Designing a minibinder against 1,4-dihydroxy-2-naphthoyl-CoA hydrolase

The target is 1,4-dihydroxy-2-naphthoyl-CoA hydrolase from Planctomycetota: MPVEFSMTRRVTFAETDVAGVMHFSNYYRWMEEVEHAFFRSRGMSVIQDVDGATISWPRVMTSCEYFGPLRFEDEIDLAMTLTDLTDKSMTYEVLFSKAGQRLARGRTKAVCCELLPGGAFRSVAIPASVRAKLAK

The starting minibinder has 72 residues: MTKEKRRSDKYLYEAYLYPVRFDGKDMIRVSAELYPLDTDDYFRISTIDFLMDADDKNKFETIEKMAEENFR

Computed backbone of the complex, before any changes:
């Protein structure tokens, strides 16, 4: 699968425990940052108006497998691969690496939803204009 | 919300299960931490968070299948 988007990020002190190792909760935060940046790189936002509807992408699955620690001041390569694009959902992976060494792999499945008044979600088919930008 | 410690062939895991509503349906949100049984390396933790149908009758088999599918 080709890399759809990549960026780098440095581990900050606030993201680490007393041993200087990044907390697992920050891996998901970093994955969210990658997702948002990917959407921006494609001219979109994870919350946007399309044909009179507000479209959002609630996550229905996230996972992370850890191969080795990320430590304070490490500069991490984050590579995103879009692994599946269905009628209503997208699935992507984010590979965390340093100097070519794999350190973690995250995966997220998100469902294309209309955001309704009152904050509820209703799943919808990915609008054609959005799908075209995701699949570029 | 329930907390369960379970063991599969590959993992010792802790799973938290709690009801949510999504897309007009009653669902169970699962949050799990999994520790591979084939290593004592403390960095080999895996985590997963996902939604399943609230009426799933084989919840722990579903959790274990999700782990197998996501941690290859």
């Amino acid at each position: 699968m080709p890399v759809e988007f990549s960026m780098t990020r440095r581990v900050t002190f606030a993201e680490t425990d007393v041993a200087g190792v990044m907390h697992f909760s920050n891996y998901y935060r970093w994955m969210e940052e990658v997702e948002h940046a990917f959407f921006r790189s494609r001219g979109m936002s994870v919350i946007q108006d399309v044909d009179g509807a507000t479209i959002s992408w609630p996550r229905v699955m996230t996972s992370c497998e850890y191969f080795g620690p990320l430590r304070f001041e490490d500069e991490i390569d984050l590579a995103m691969t879009l692994t599946d694009l269905t009628d209503k959902s997208m699935t992507y992976e984010v590979l965390f690496s340093k100097a070519g060494q794999r350190l973690a792999r995250g995966r997220t499945k998100a469902v294309c939803c209309e955001l309704l008044p009152g904050g509820a979600f209703r799943s919808v088919a990915i609008p054609a204009s959005v799908r075209a930008k995701l699949a570029k | 919300m329930t907390k369960e410690k379970r063991r599969s062939d590959k993992y010792l895991y802790e799973a938290y299960l709690y009801p949510v509503r999504f897309d007009g349906k009653d669902m169970i949100r699962v949050s799990a931490e999994l520790y591979p049984l084939d290593t004592d390396d403390y960095f080999r933790i895996s985590t997963i968070d996902f939604l399943m149908d609230a009426d799933d009758k084989n919840k722990f088999e579903t959790i274990e299948k999700m782990a197998e599918e996501n941690f290859r």

Nothing here has been measured; every structure and every change in binding is a model's prediction.

What happens if the starting binder takes I to H at position 48, D to M at 49, F to M at 50 and L to E at 51? Predicted affinity falls sharply. These residues lie on the binder's fourth strand, which pairs with a target strand. Positions 48 and 50 lose their packing against target M61, and position 51 loses its packing and backbone hydrogen bond with target V60. Polar side chains probably suit this greasy patch poorly.

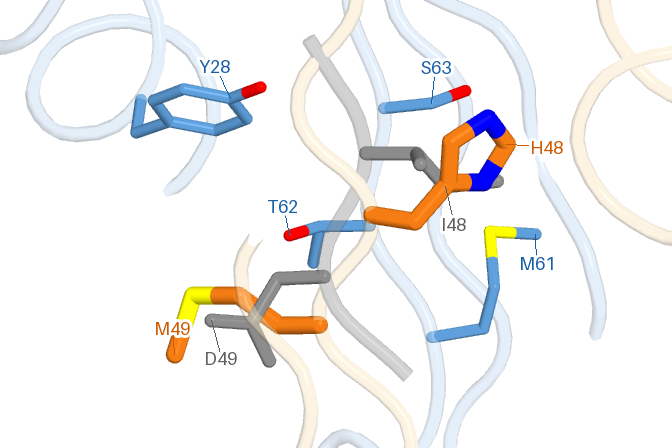
I to H at 48 and D to M at 49, with old side chains gray, new ones orange, and target Y28, M61, T62 and S63 blue. Dashes in these pictures mark polar contacts in a single prediction; the text goes by what most predictions agree on, which may be fewer bonds.

Does the starting design gain from E to A at position 33, R to E at 44, L to M at 51 and F to R at 71? Predicted affinity hardly moves. Binder M51, still hydrophobic, keeps leucine's contacts with target V60, while R71 trades packing against target S63 for a backbone hydrogen bond to target R105.

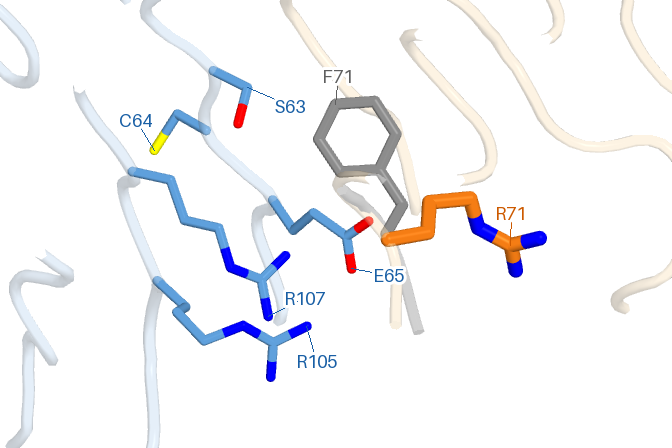
F to R at 71, beside target S63, E65 and R105.

How about I to M at position 48 with R to N at 72? Predicted affinity stays about level. Binder M48 keeps contact with target S63 but leaves M61, and the binder's last residue loses its hydrogen bond to target R105. Neither lost contact seems essential here.

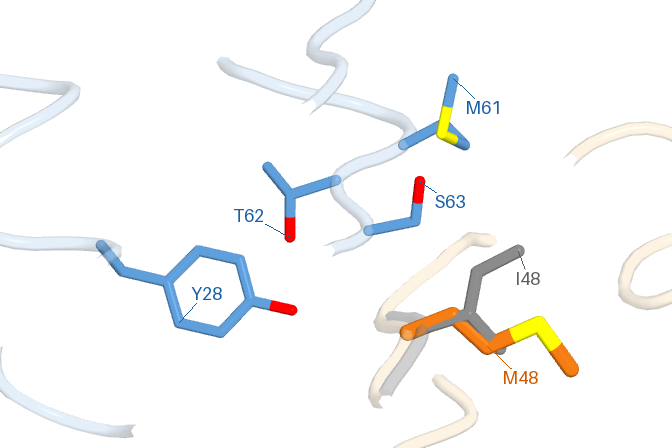
I to M at 48, near target M61 and S63.

What follows from F to L at position 22 and N to E at 70? Predicted affinity falls. F22, on the binder's second strand, nestles among target P58, V60, C113 and F121, whereas the smaller leucine finds no lasting contact. That loss may outweigh the salt bridge between E70, on the binder's helix, and target R107.

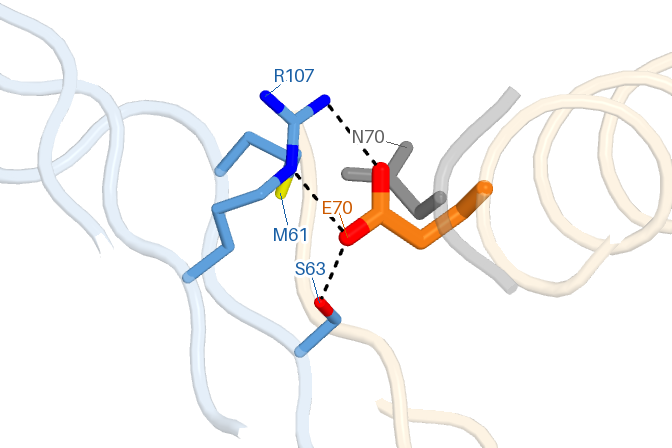
N to E at 70, with target M61, S63 and R107.

Suppose the fourth strand takes I to F at position 45 and I to L at 48? Predicted affinity rises, and this mutant becomes the current lead. Binder F45 keeps the backbone hydrogen bond to target Y66 and adds packing against target F24 and Y66, while L48 stays against target M61. The aromatic rings plausibly suit one another, though either replacement could be responsible.

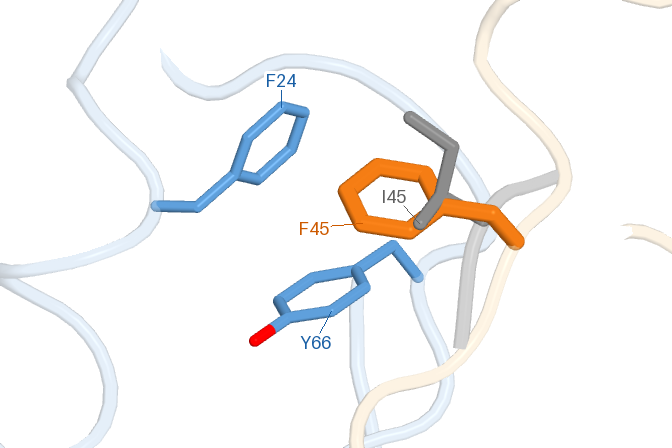
I to F at 45, beside target F24 and Y66.

How does the current lead respond to F to L at both positions 22 and 45? The fall in predicted affinity is large. Binder L45 still reaches target F24 and Y66, but L22 again disengages, and neighboring D23 loses some of its hold on target S123. This points toward position 22 without proving it.

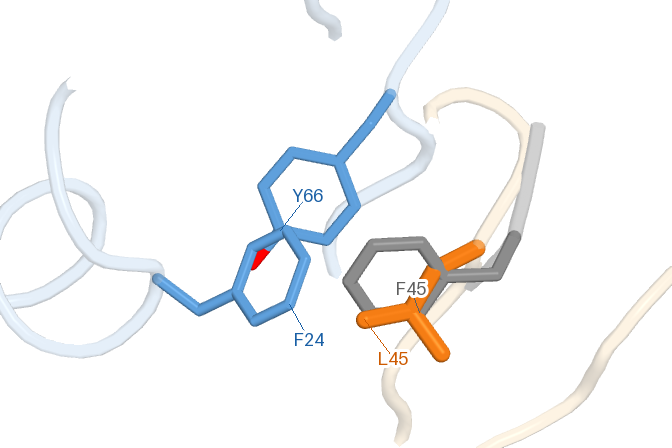
F to L at 45, beside target F24 and Y66.

What of F to I at position 22 with T to D at 47? Predicted affinity falls steeply. Binder D47 preserves threonine's hydrogen bonds to target Y28 and Y66. However, I22 makes no stable contact and binder D23 lets go of target S123, suggesting that a branched aliphatic side chain cannot stand in for the ring.

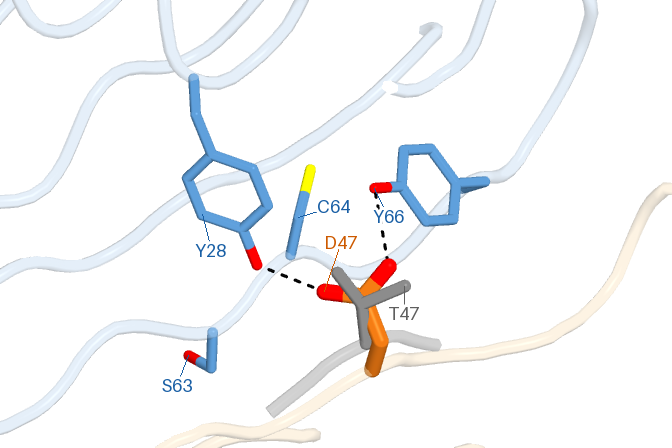
T to D at 47, among target Y28, C64 and Y66.

Do T to Y at position 47 and F to Y at 71 make a difference? Yes, predicted affinity falls. Binder Y47 reaches target F24 but gives up the hydrogen bonds to target Y28 and Y66, perhaps because its hydroxyl sits too far out. Binder Y71 keeps its packing and adds a hydrogen bond to the backbone of target C64.

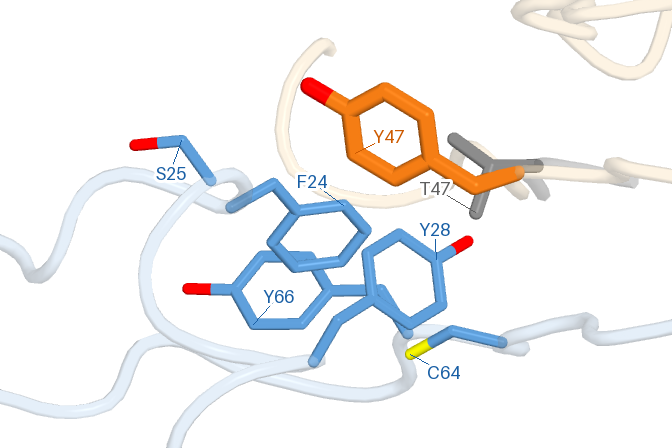
T to Y at 47, with target F24, Y28 and Y66.

What comes of S to M at position 46, L to F at 48, F to W at 50 and N to R at 70? This mutant's predicted affinity is far lower. Binder M46 gains target E65 and W50 retains target M61, but F48 leaves M61 and R70 loses both M61 and S63 of the target. Every new side chain is larger, so crowding is a possible cause.

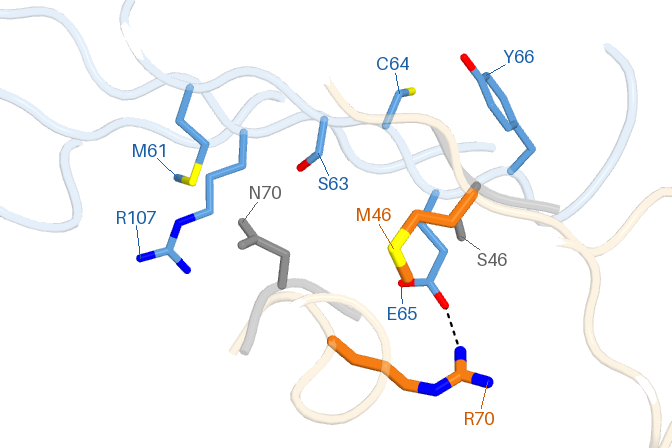
N to R at 70 and S to M at 46, near target M61, S63 and E65.

And L to E at position 48 with F to N at 71? Predicted affinity drops. Binder E48 shifts from target M61 to Y28, N71 loses the ring's packing against target S63 and E65, and binder F45 parts from target F24. A charge is probably a poor partner for the target's methionine.

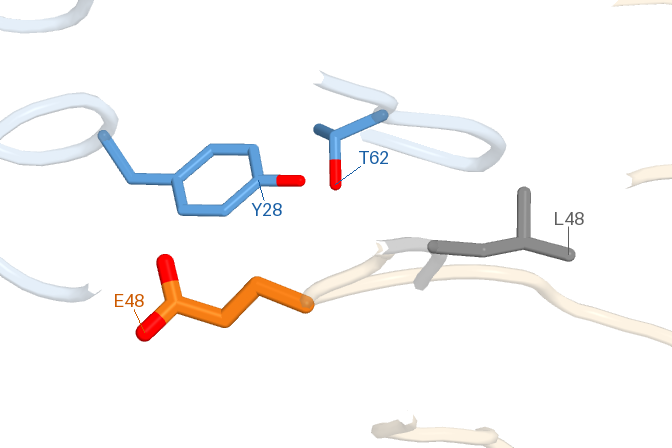
L to E at 48, near target Y28 and T62, with the old binder overlaid on the new pose.

Where do Y to P at position 42 and N to Q at 70 take the design? Predicted affinity rises, making this the current lead. Binder Q70 still rests against target M61 and S63, but hydrogen bonds to target R107 instead of S63. Loop position 42 has no lasting contact before or after. Glutamine's longer reach or proline's stiffening of the loop could explain the gain.

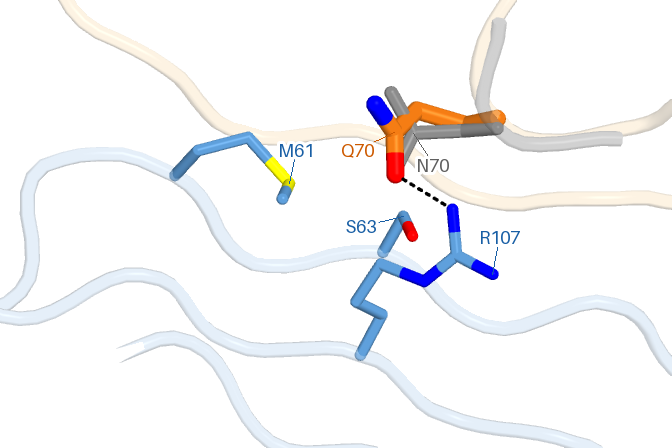
N to Q at 70, with target M61, S63 and R107.

What about R to P at position 44 with F to S at 71? Predicted affinity is essentially unchanged. Binder position 44 exchanges a salt bridge to target E65 for packing against target F24, and S71 only grazes E65. The gains and losses may cancel.

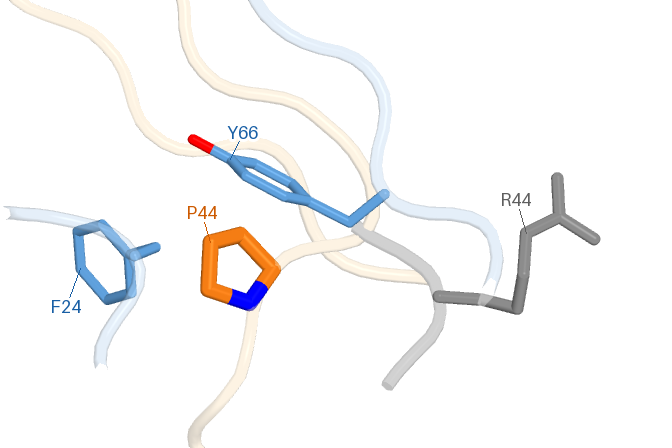
R to P at 44, near target F24 and Y66, with the old binder overlaid on the new pose.

How does a mutant fare with F to H at position 43, S to G at 46, D to I at 49 and R to S at 72? Its predicted affinity rises, and it becomes the current lead. Binder I49, a good strand former, adds packing to its backbone bond with target T62, and S72 hydrogen bonds to target E65. Binder H43 keeps target P69 but loses G68, while G46, like the serine, makes little contact. No replacement can be credited alone.

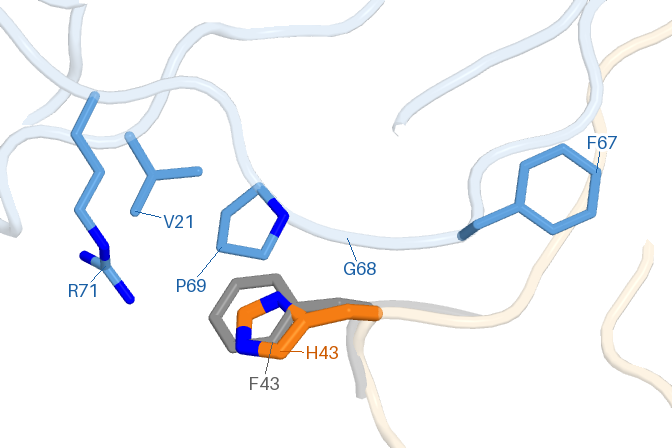
F to H at 43, near target F67, G68 and P69.

What if the binder next takes D to W at position 23, H to M at 43, I to Y at 49 and Q to M at 70? Predicted affinity falls a long way. Binder W23 loses aspartate's hydrogen bonds to target S123 and lies against target V111, C113 and F121, while binder F22 loses target P58, C113 and F121. Tryptophan appears to displace its neighbor. Binder M70 also loses touch with target M61 and R107.

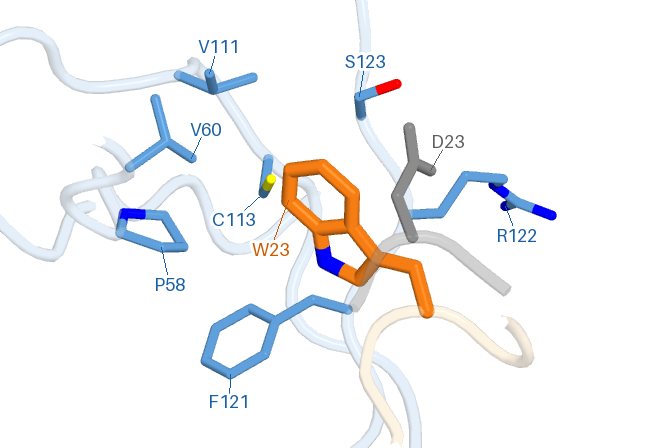
D to W at 23, among target V111, C113, F121 and S123.

What results from F to M at position 22, D to Q at 23, R to I at 44 and M to F at 66? Predicted affinity goes down. Binder M22 and Q23 hold only target F121, I44 trades the salt bridge to target E65 for packing against target F24 and Y66, and binder F66 finds no stable partner. Lost contacts around position 22 are again a likely cause.

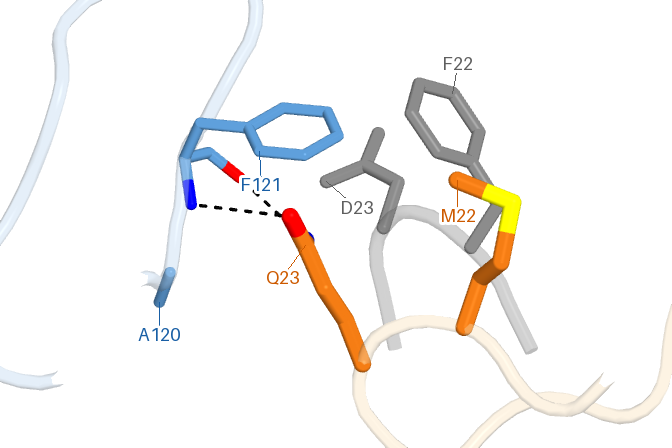
D to Q at 23 and F to M at 22, near target A120 and F121, with the old binder overlaid on the new pose.

Does E to K at position 4 with R to T at 21 matter? Predicted affinity holds steady. Neither strand position engages the target before or after, which probably explains why the changes in charge are tolerated.

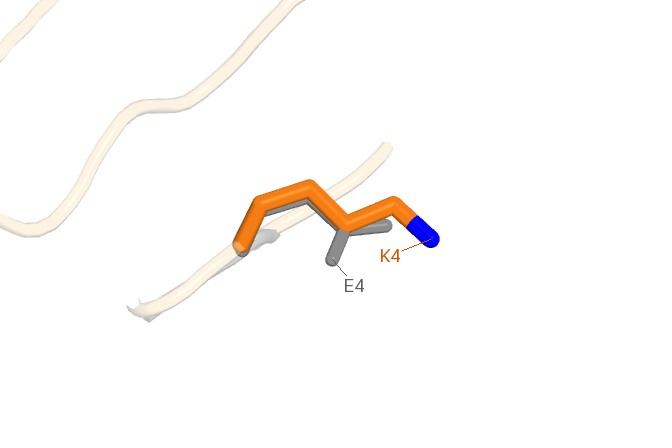
E to K at 4, with no target residue near enough to draw.

What do S to E at position 31 and D to P at 53 do? They leave predicted affinity about where it is. Proline can disrupt a strand, but binder position 53 lies beyond the stretch paired with the target, and neither site makes a lasting contact.

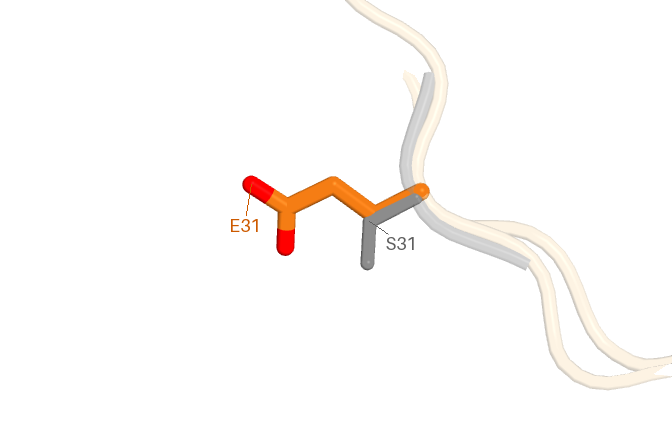
S to E at 31, with no target residue close enough to show.

How about E to D at position 33 with L to S at 48? Predicted affinity falls heavily. The binder's shorter D33 no longer reaches target F24, and small, polar S48 loses target M61. Since A33 and M48 appear in mutants with unchanged predicted affinity despite lacking those contacts, the loss of hydrophobic bulk at 48 may matter more than either contact.

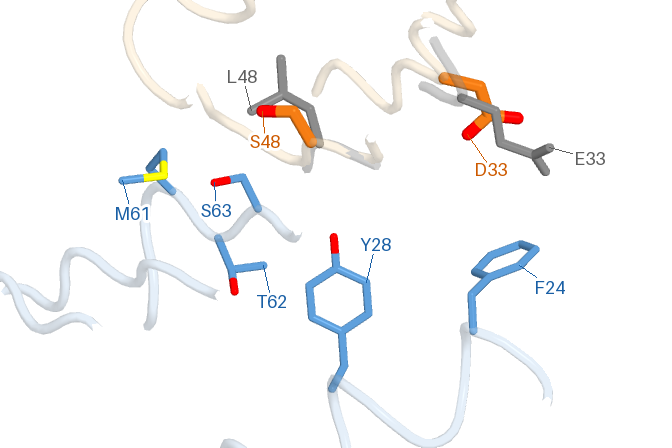
L to S at 48 and E to D at 33, with target F24, Y28 and M61.

Is anything changed by P to E at position 19 and A to G at 32? Predicted affinity remains much the same. These positions, on the binder's second and third strands, have no stable contact with the target in either form.

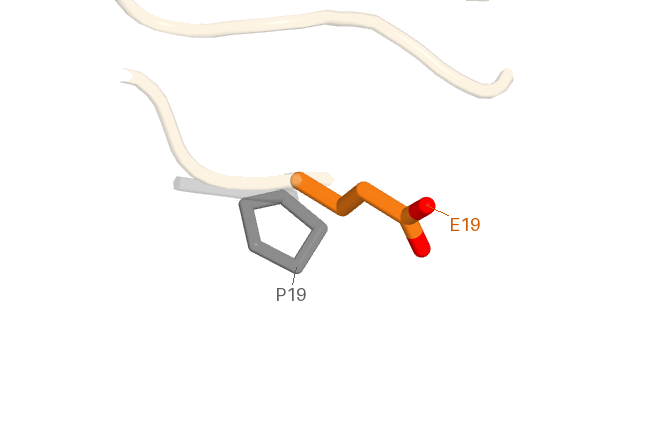
P to E at 19, with no target residue within drawing range.

The best design carries P42, H43, F45, G46, L48, I49, Q70 and S72, and has a confidently modelled interface and a predicted affinity far above the start: MTKEKRRSDKYLYEAYLYPVRFDGKDMIRVSAELYPLDTDDPHRFGTLIFLMDADDKNKFETIEKMAEEQFS

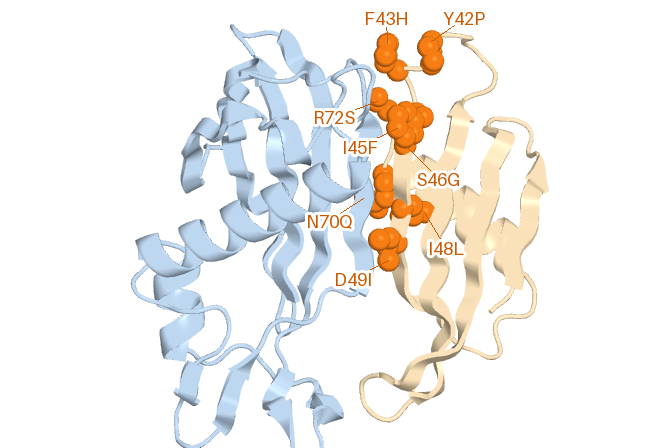
The final complex, with the target pale blue, the binder pale orange and side chains that differ from the start as orange spheres.

The predictions favor a binder strand whose positions 45, 47, 49 and 51 pair with the backbone of target Y66, C64, T62 and V60. Side chain preferences are inferences, since every mutant combines replacements. Along that strand, the favored pattern is an aromatic ring at 45 against target F24 and Y66, a small hydrogen bonding residue at 47 for target Y28 and Y66, and hydrophobic residues from 48 to 51 over target V60, M61 and T62.

Elsewhere, the predictions favor phenylalanine at binder position 22 in the target's hydrophobic pocket, aspartate at 23 bonded to target S123, and glutamine at 70 beside target M61, S63 and R107. Binder positions 44 and 71 appear more forgiving. The changes to avoid are those that accompany falls in predicted affinity: removing the ring at 22, placing bulky residues at 23 or 47, and putting a polar, charged or aromatic side chain at 48.